# An antibody Fv against Cas2

The target is the CRISPR-associated endonuclease Cas2 from Staphylococcus devriesei.

Target sequence: SYRFMRVLLMFDLPVETKQQRRIYSKFRKRLIEDGFLMMQYSIYIKSVINKDAADLTIRRVNAFFT

Starting Fv, numbered sequentially along each chain: VH: QVQLLESGGGLVQPGRSLRLSCAASGFTFNFYGMHWVRQPPGKGLEWVSGSNGNNGKIVYADSVKGRFTISRDSAKNSLHLQMNSLRVEDTALYYCAKLAPYIVYDDGFYYILDIWGQGTMVTVSS VL: AIRMTQSPSSLSASVGDRVTITCRASQSIDDALNWYQQKPGKAPNLLIYAASLLQSGVPSRFSGSGSGTDFTLTISSLQPEDFATYYCQQGYSDPLTFGGGTKVEIK

This is the structural model for those sequences.
């Protein structure tokens, strides 16, 4: 069946200090390079074509944030 | 090394309070939801509460609503569970668990608990 | 709340056996079904998520299938380290709910 599949990140990263803002900018850059779209400040979504693509995306996200 | 370490369990009388802590390390704490799951001795797993990261959404099992409060300390990378008005049926090993990134279909989110701590034992008995 | 019915509650098997464990949801949960393994005195470990996707580091003898209400965990050739209790868990909606568990014991 047809399904709209997305990988969603919802995170709470404060941006009140210069260090926090740099961390956020680094993560945002990596997410956009991987094809995520910013829905709002702390919510990023990437549309994927199937479950295998979702799995690959999840693995890449986990690697980014370790 | 992704690690979750629970603490604060113990023996308490019914009606008393206890505060559990979960120390997280080896991952970017603020990017992931965090949940509590409990397991009564010799029984199965029961979900207790979750803090779903961004926007601060907090959810509770009906059995603990109004008595338990989940919270996060992002500066210390710790998750907490304040348990008030404890009952004998709250006796269980309490696990802290991390959510994976969500898979989203048009109908909603999929919750996946990918990393678990070893648990801290709470015994409620007179 | 979505009830998860797991069967069998226990089974005895020999090393090398093919083992099948089933999980039924009280309503459709799409693919939002996870499987966990728990050894005595240890925390649960995620084996399979989204019904069929293997968690990193999980041996390929584990597989999952199903969607909607009926799900299956299969161990193609049981190994000594696979004797444990297995739980399914729906991740479709809060409250998250688990099956009652299946204890796999040595024959």
């Amino acid at each position: 069946s047809y399904r709209f599949m997305r990988v969603l990140l919802m995170f709470d990263l404060p941006v009140e200090t210069k260090q926090q803002r740099r961390i956020y900018s680094k993560f945002r850059k990596r997410l956009i390079e991987d094809g995520f779209l910013m829905m709002q400040y702390s919510i990023y979504i990437k549309s994927v074509i199937n479950k295998d693509a979702a799995d690959l995306t999840i693995r890449r996200v986990n690697a980014f944030f370790t | 090394q992704v690690q979750l370490l629970e603490s604060g369990g113990g023996l308490v009388q019914p009606g008393r309070s206890l505060r559990l802590s979960c120390a997280a390390s080896g991952f970017t704490f603020n990017f992931y939801g965090m949940h509590w799951v409990r397991q009564p001795p010799g029984k199965g797993l029961e979900w207790v509460s979750g803090s779903n990261g961004n926007n601060g959404k907090i959810v509770y099992a009906d059995s603990v609503k109004g008595r338990f409060t989940i919270s996060r300390d992002s500066a210390k990378n710790s998750l907490h569970l304040q348990m008030n008005s404890l009952r004998v049926e709250d006796t269980a090993l309490y696990y802290c668990a991390k959510l994976a990134p969500y898979i989203v279909y048009d109908d909603g989110f999929y919750y996946i608990l990918d990393i678990w701590g070893q648990g801290t034992m709470v015994t409620v008995s007179s | 709340a979505i009830r998860m019915t797991q069967s069998p509650s226990s089974l005895s098997a020999s090393v090398g056996d093919r083992v099948t464990i089933t999980c039924r949801a009280s309503q459709s949960i799409d693919d939002a079904l996870n499987w966990y393994q728990q050894k005595p005195g240890k925390a649960p470990n995620l084996l399979i998520y989204a019904a069929s996707l293997l968690q990193s580091g999980v041996p390929s003898r584990f597989s999952g299938s199903g969607s909607g209400t009926d799900f299956t965990l299969t161990i193609s050739s049981l190994q000594p380290e696979d004797f444990a209790t297995y739980y399914c868990q729906q991740g479709y909606s809060d409250p998250l709910t688990f099956g009652g568990g299946t204890k796999v014991e040595i024959k």

All structures and effects here come from computation, and none from experiment.

## CDR-H3 and the neighboring loops

The first design makes the swap VH F109L in CDR-H3. On this prediction, binding would be stronger. Phe109 rests against Leu8 on a target strand, whereas the smaller leucine just brushes target Met10. Nearby, the backbone of VH Asp106 gains a hydrogen bond to target Arg6, so shedding bulk may help the loop settle. This becomes the best design so far.

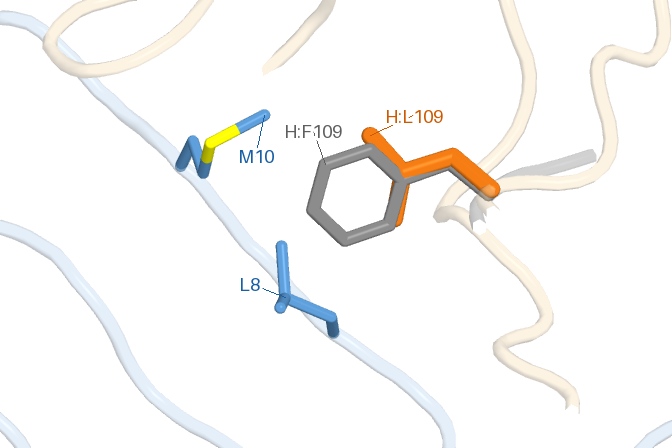
VH F109L near target Leu8 and Met10, with the old side chain gray, the new one orange and target residues blue. Throughout, dashed lines are the polar contacts of just the one model drawn; the discussion ignores those that don't recur across predictions.

The VH N55M variant, modelled with the target, seemingly binds about as well, and the swap is not kept. Asn55 in CDR-H2 only grazes target Gln40, and methionine finds no lasting partner. VH Asn30 loses a hydrogen bond to the backbone of target Asp12, at no evident cost.

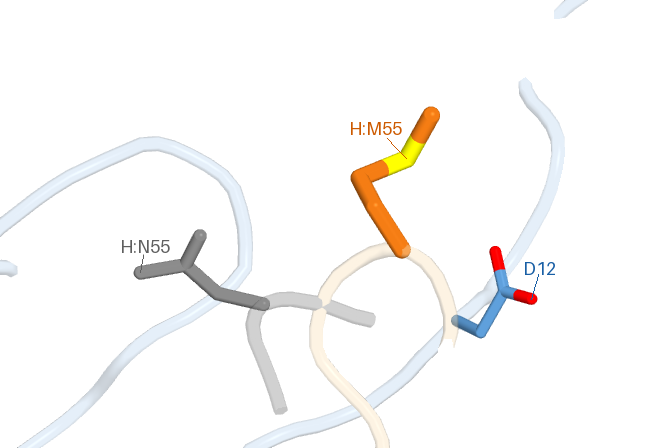
VH N55M and target Asp12, with the old binder laid onto the new pose.

Once VH D114N is introduced, the predicted interaction weakens sharply, and the swap is dropped. Asp114 in CDR-H3 hardly reaches target Asn62, and the variant cannot be placed reliably, so contacts do not explain the loss. Asparagine keeps the size but removes the charge, which may support the loop's shape.

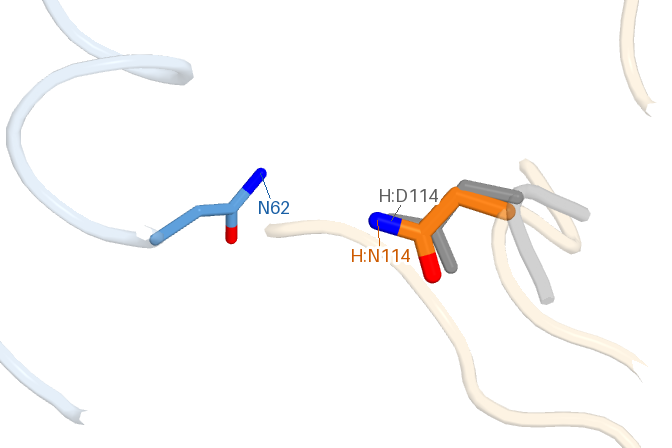
VH D114N beside target Asn62.

Next to the best design so far, one with VH Y105F and VL A50G is predicted to bind far worse, and both are discarded. Tyr105 lies against target Arg3 and Met5, while the backbone of Ala50 in CDR-L2 hydrogen-bonds to target Lys51. One swap removes a hydroxyl and the other makes the backbone more flexible. With no trustworthy model of the complex, neither can be singled out.

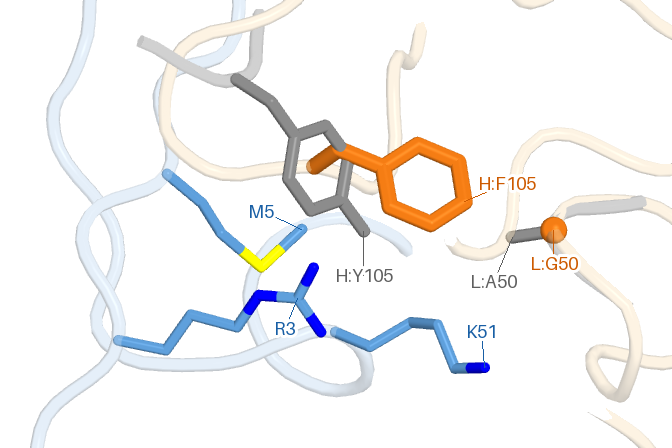
VH Y105F and VL A50G with target Arg3, Met5 and Lys51, the variant laid onto the earlier design's pose.

## The target's phenylalanines and strand edge

On this prediction, VH T28N in CDR-H1 would make binding weaker, so threonine stays. Thr28 sits against target Phe27 and Phe65 and hydrogen-bonds to the backbone of Phe65. The variant's placement is uncertain, but a polar amide plausibly suits these aromatic rings less well than threonine with its methyl group.

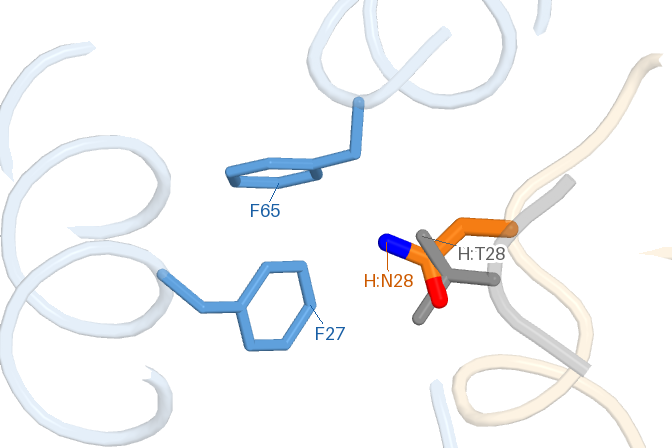
VH T28N beside target Phe27 and Phe65.

Modelled with VH F31Y and VH I103A, the Fv seems a much weaker binder, and neither swap survives. Phe31 nestles among target Phe11, Leu13, Phe27 and Phe65, and Ile103 meets target Ile58. No dependable binding mode emerges. Burying a hydroxyl in a greasy pocket could be costly, as could trimming isoleucine to a methyl group.

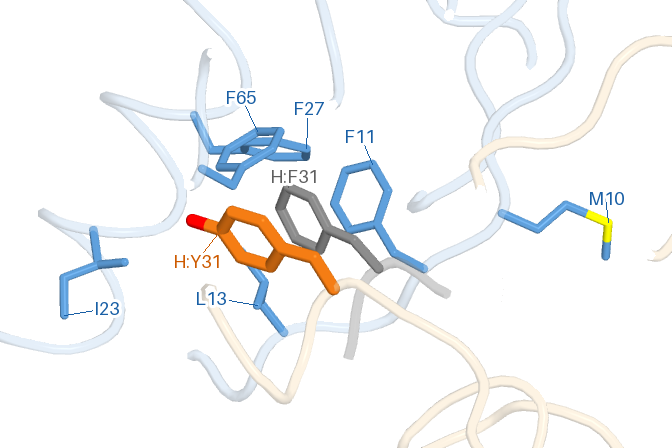
VH F31Y among target Met10, Phe11, Leu13, Ile23, Phe27 and Phe65.

With VH N52S and VH Y102S introduced, the computed interaction weakens, and the pair is set aside. Asn52 in CDR-H2 only skims target Met10. Tyr102 in CDR-H3 pairs its backbone with target Leu8 and covers Leu8 and Met10 with its ring. Losing that cover is a plausible cause, but the swaps come together and the new arrangement is unresolved.

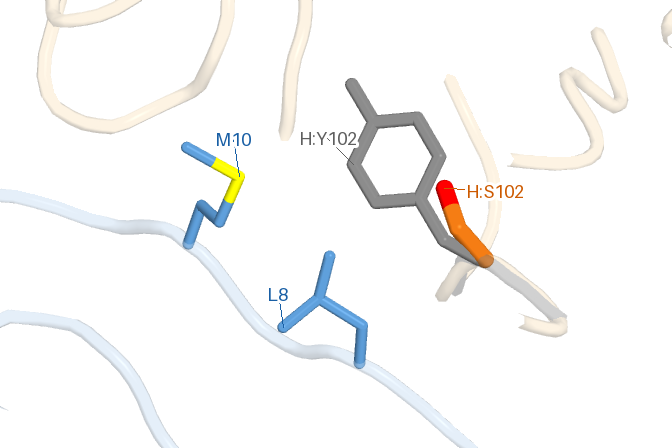
VH Y102S beside target Leu8 and Met10.

Compared with the best design so far, VH T28I is expected to bind about equally well and is not adopted. Isoleucine keeps the contacts with target Phe27 and Phe65 and the backbone pairing, but cannot make threonine's side-chain hydrogen bond. VH Asn54 also trades hydrogen bonds to target Phe11 and Ser42 for contact with Met10 and Ile43. The hydroxyl at position 28 appears dispensable if a nonpolar group replaces it.

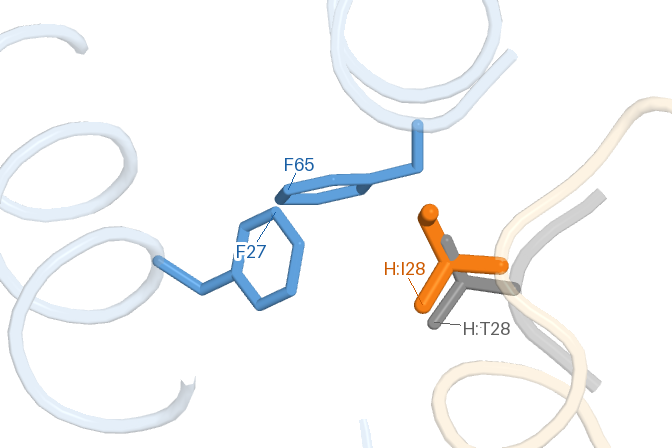
VH T28I beside target Phe27 and Phe65.

Together, VH Y102F and VL L53F would make binding far weaker on this prediction, so both are left behind. Phenylalanine retains the ring that Tyr102 lays over target Leu8 and Met10, minus the hydroxyl. Leu53 in CDR-L2 leans on target Lys51 and Asp55, where a rigid ring may not fit. The variant has no reliable placement, and either swap could be responsible.

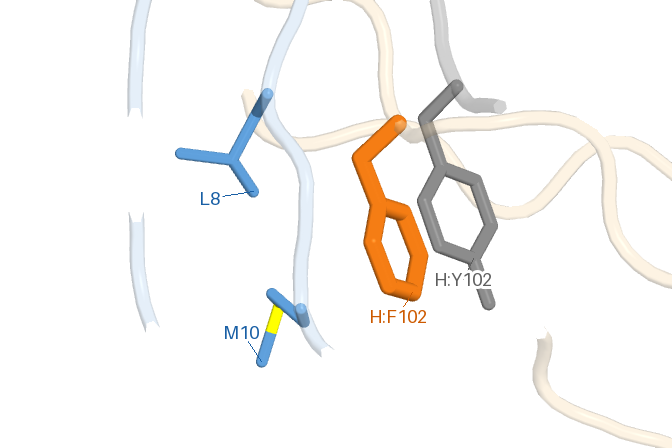
VH Y102F beside target Leu8 and Met10.

## The target's C-terminal helix and N-terminal stretch

The design with VH Y32A and VH D106Q is, as modelled, a far weaker binder and goes no further. Tyr32 hydrogen-bonds to target Asn62 and touches Phe65, while the backbone of Asp106 bonds to target Arg6. The swaps remove an aromatic ring and a negative charge near target arginines. Either might matter, and the model is too uncertain to separate them.

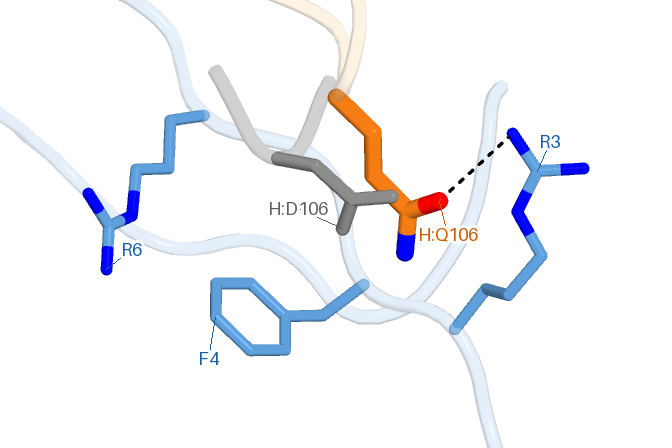
VH D106Q near target Arg3, Phe4 and Arg6.

Once VH Y32F is introduced, the predicted interaction strengthens. The ring still meets target Phe65, although the hydrogen bond to Asn62 goes with the hydroxyl. VH Asn30 also exchanges a hydrogen bond to target Asp12 for contact with Leu13. A hydrogen bond has to repay the cost of stripping water from its partners, and this tyrosine's perhaps does not. Phe32 is carried forward.

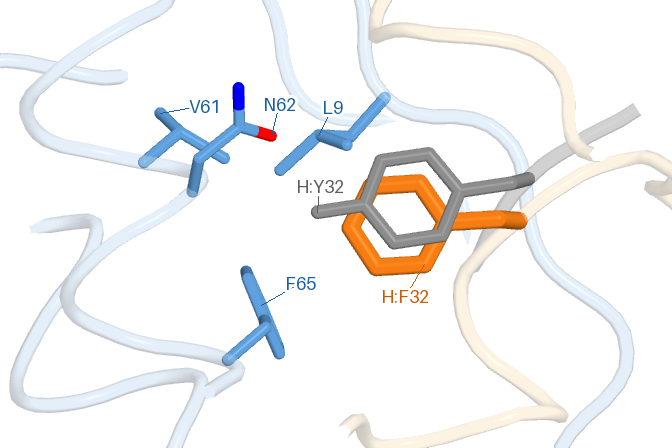
VH Y32F among target Leu9, Val61, Asn62 and Phe65.

Next to the best design so far, the VH Y105V and VL A51N variant is predicted to bind better. Here Tyr105 contacts only target Met5, while valine reaches Arg3 too. VL position 51 merely grazes target Lys51 either way. VH Asp106 gains a salt bridge to target Arg3 and backbone pairing with Phe4, and VH Ile103 picks up target Ala54, though hydrogen bonds to target Ser42 and Arg59 disappear elsewhere.

Valine favors extended backbones and may help CDR-H3 lie along the target's strand, but its effect is not isolated. Both swaps are kept.

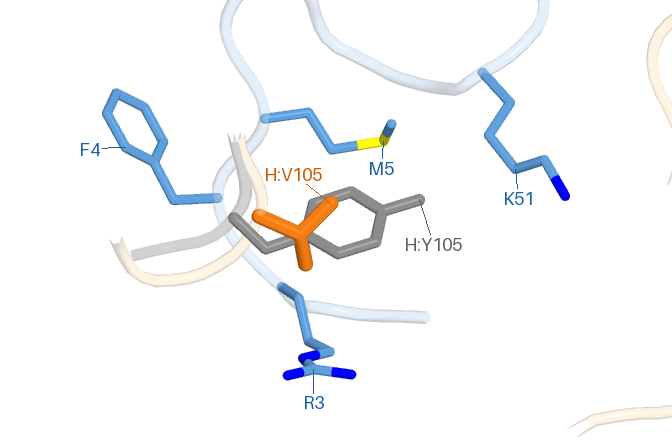
VH Y105V with target Arg3, Phe4, Met5 and Lys51.

## CDR-H1 and CDR-H3 at the hydrophobic face

On this prediction, VH T28Y with VH L109V would make binding stronger. In the preceding model Thr28 touches only target Phe65. Tyrosine keeps the backbone pairing there and spreads across Ile23, Phe27 and Phe65. Leu109, by now against target Leu8, gives way to a valine with no persistent contact. The broader hydrophobic cover is the likelier explanation, though neither swap is tried alone. Both join the best design so far.

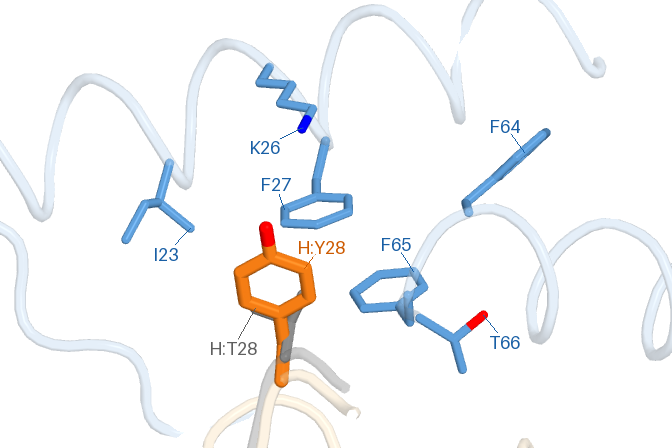
VH T28Y among target Ile23, Lys26, Phe27, Phe64, Phe65 and Thr66.

The VH D114T variant, modelled in the complex, is seemingly a much weaker binder, so aspartate stays. Both residues scarcely meet target Asn62, yet the Fv shifts. VH Tyr28 loses its hold on target Phe65 and VH Asn30 its backbone pairing with target Asp12, while VH Ile103 gains Val61. Since asparagine also fares badly here, the carboxylate may help position the loops indirectly.

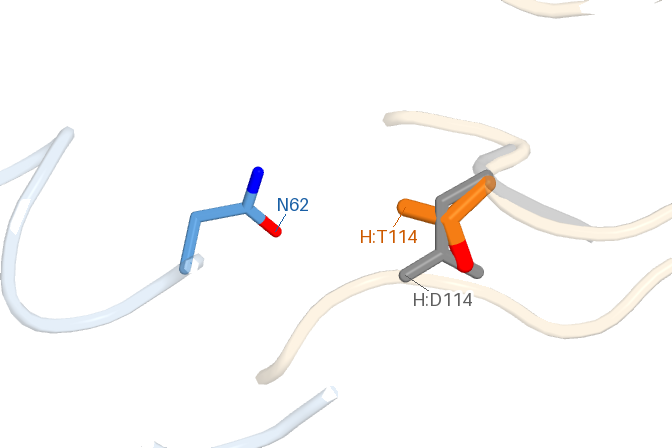
VH D114T beside target Asn62, with the old binder laid onto the new pose.

Once VH F31W is introduced, the predicted interaction stays about the same, and phenylalanine is retained. Tryptophan keeps target Phe11 and Phe27, gives up Leu13, Ile23 and Phe65, and reaches Leu9, Tyr24, Leu31 and Tyr44. The pocket apparently accepts a larger ring, with new contacts roughly offsetting lost ones.

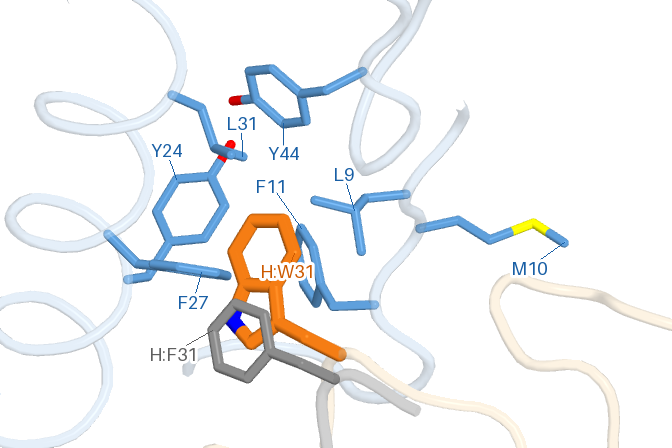
VH F31W among target Leu9, Met10, Phe11, Tyr24, Phe27, Leu31 and Tyr44.

## The whole interface

The best design overall carries VH T28Y, Y32F, Y105V and F109V, plus VL A51N. Its interface is modelled with confidence, and it is predicted to bind far better than the starting Fv.

Final sequence: VH: QVQLLESGGGLVQPGRSLRLSCAASGFYFNFFGMHWVRQPPGKGLEWVSGSNGNNGKIVYADSVKGRFTISRDSAKNSLHLQMNSLRVEDTALYYCAKLAPYIVVDDGVYYILDIWGQGTMVTVSS VL: AIRMTQSPSSLSASVGDRVTITCRASQSIDDALNWYQQKPGKAPNLLIYANSLLQSGVPSRFSGSGSGTDFTLTISSLQPEDFATYYCQQGYSDPLTFGGGTKVEIK

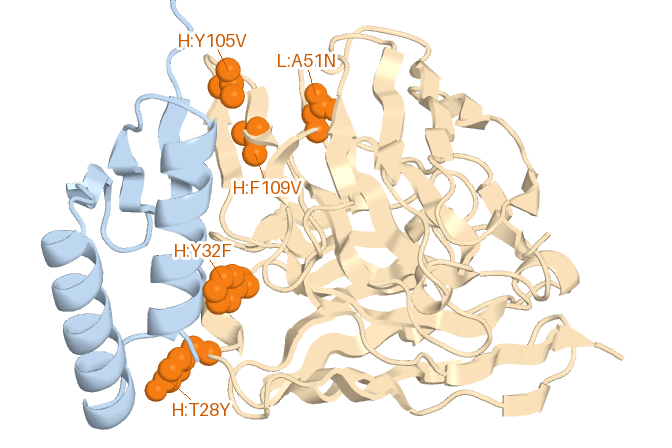
The final complex, with the target pale blue, the binder pale orange and side chains that differ from the start as orange spheres.

The predictions favor aromatic side chains at VH 28, 31 and 32, covering the hydrophobic patch around target Ile23, Phe27 and Phe65. In CDR-H3, they favor backbone pairing of Tyr102, Val104 and Asp106 with target Leu8, Arg6 and Phe4, nonpolar Pro101 and Ile103 against target Ile58, and compact aliphatic residues at 105 and 109.

Polar contacts complete the modelled interface. VH Asp106 and VL Asp30 pair with target Arg3, VL Asp31 with target Lys51, and VL Tyr49 with target Asp55.

The predictions argue against asparagine at VH 28 and against replacing VH Asp114, however marginal its contact looks. More tentatively, since these swaps come only in pairs, they disfavor a hydroxyl at VH 31, alanine at VH 32 or 103, and changes to VH Tyr102, VH Asp106, VL Ala50 or VL Leu53.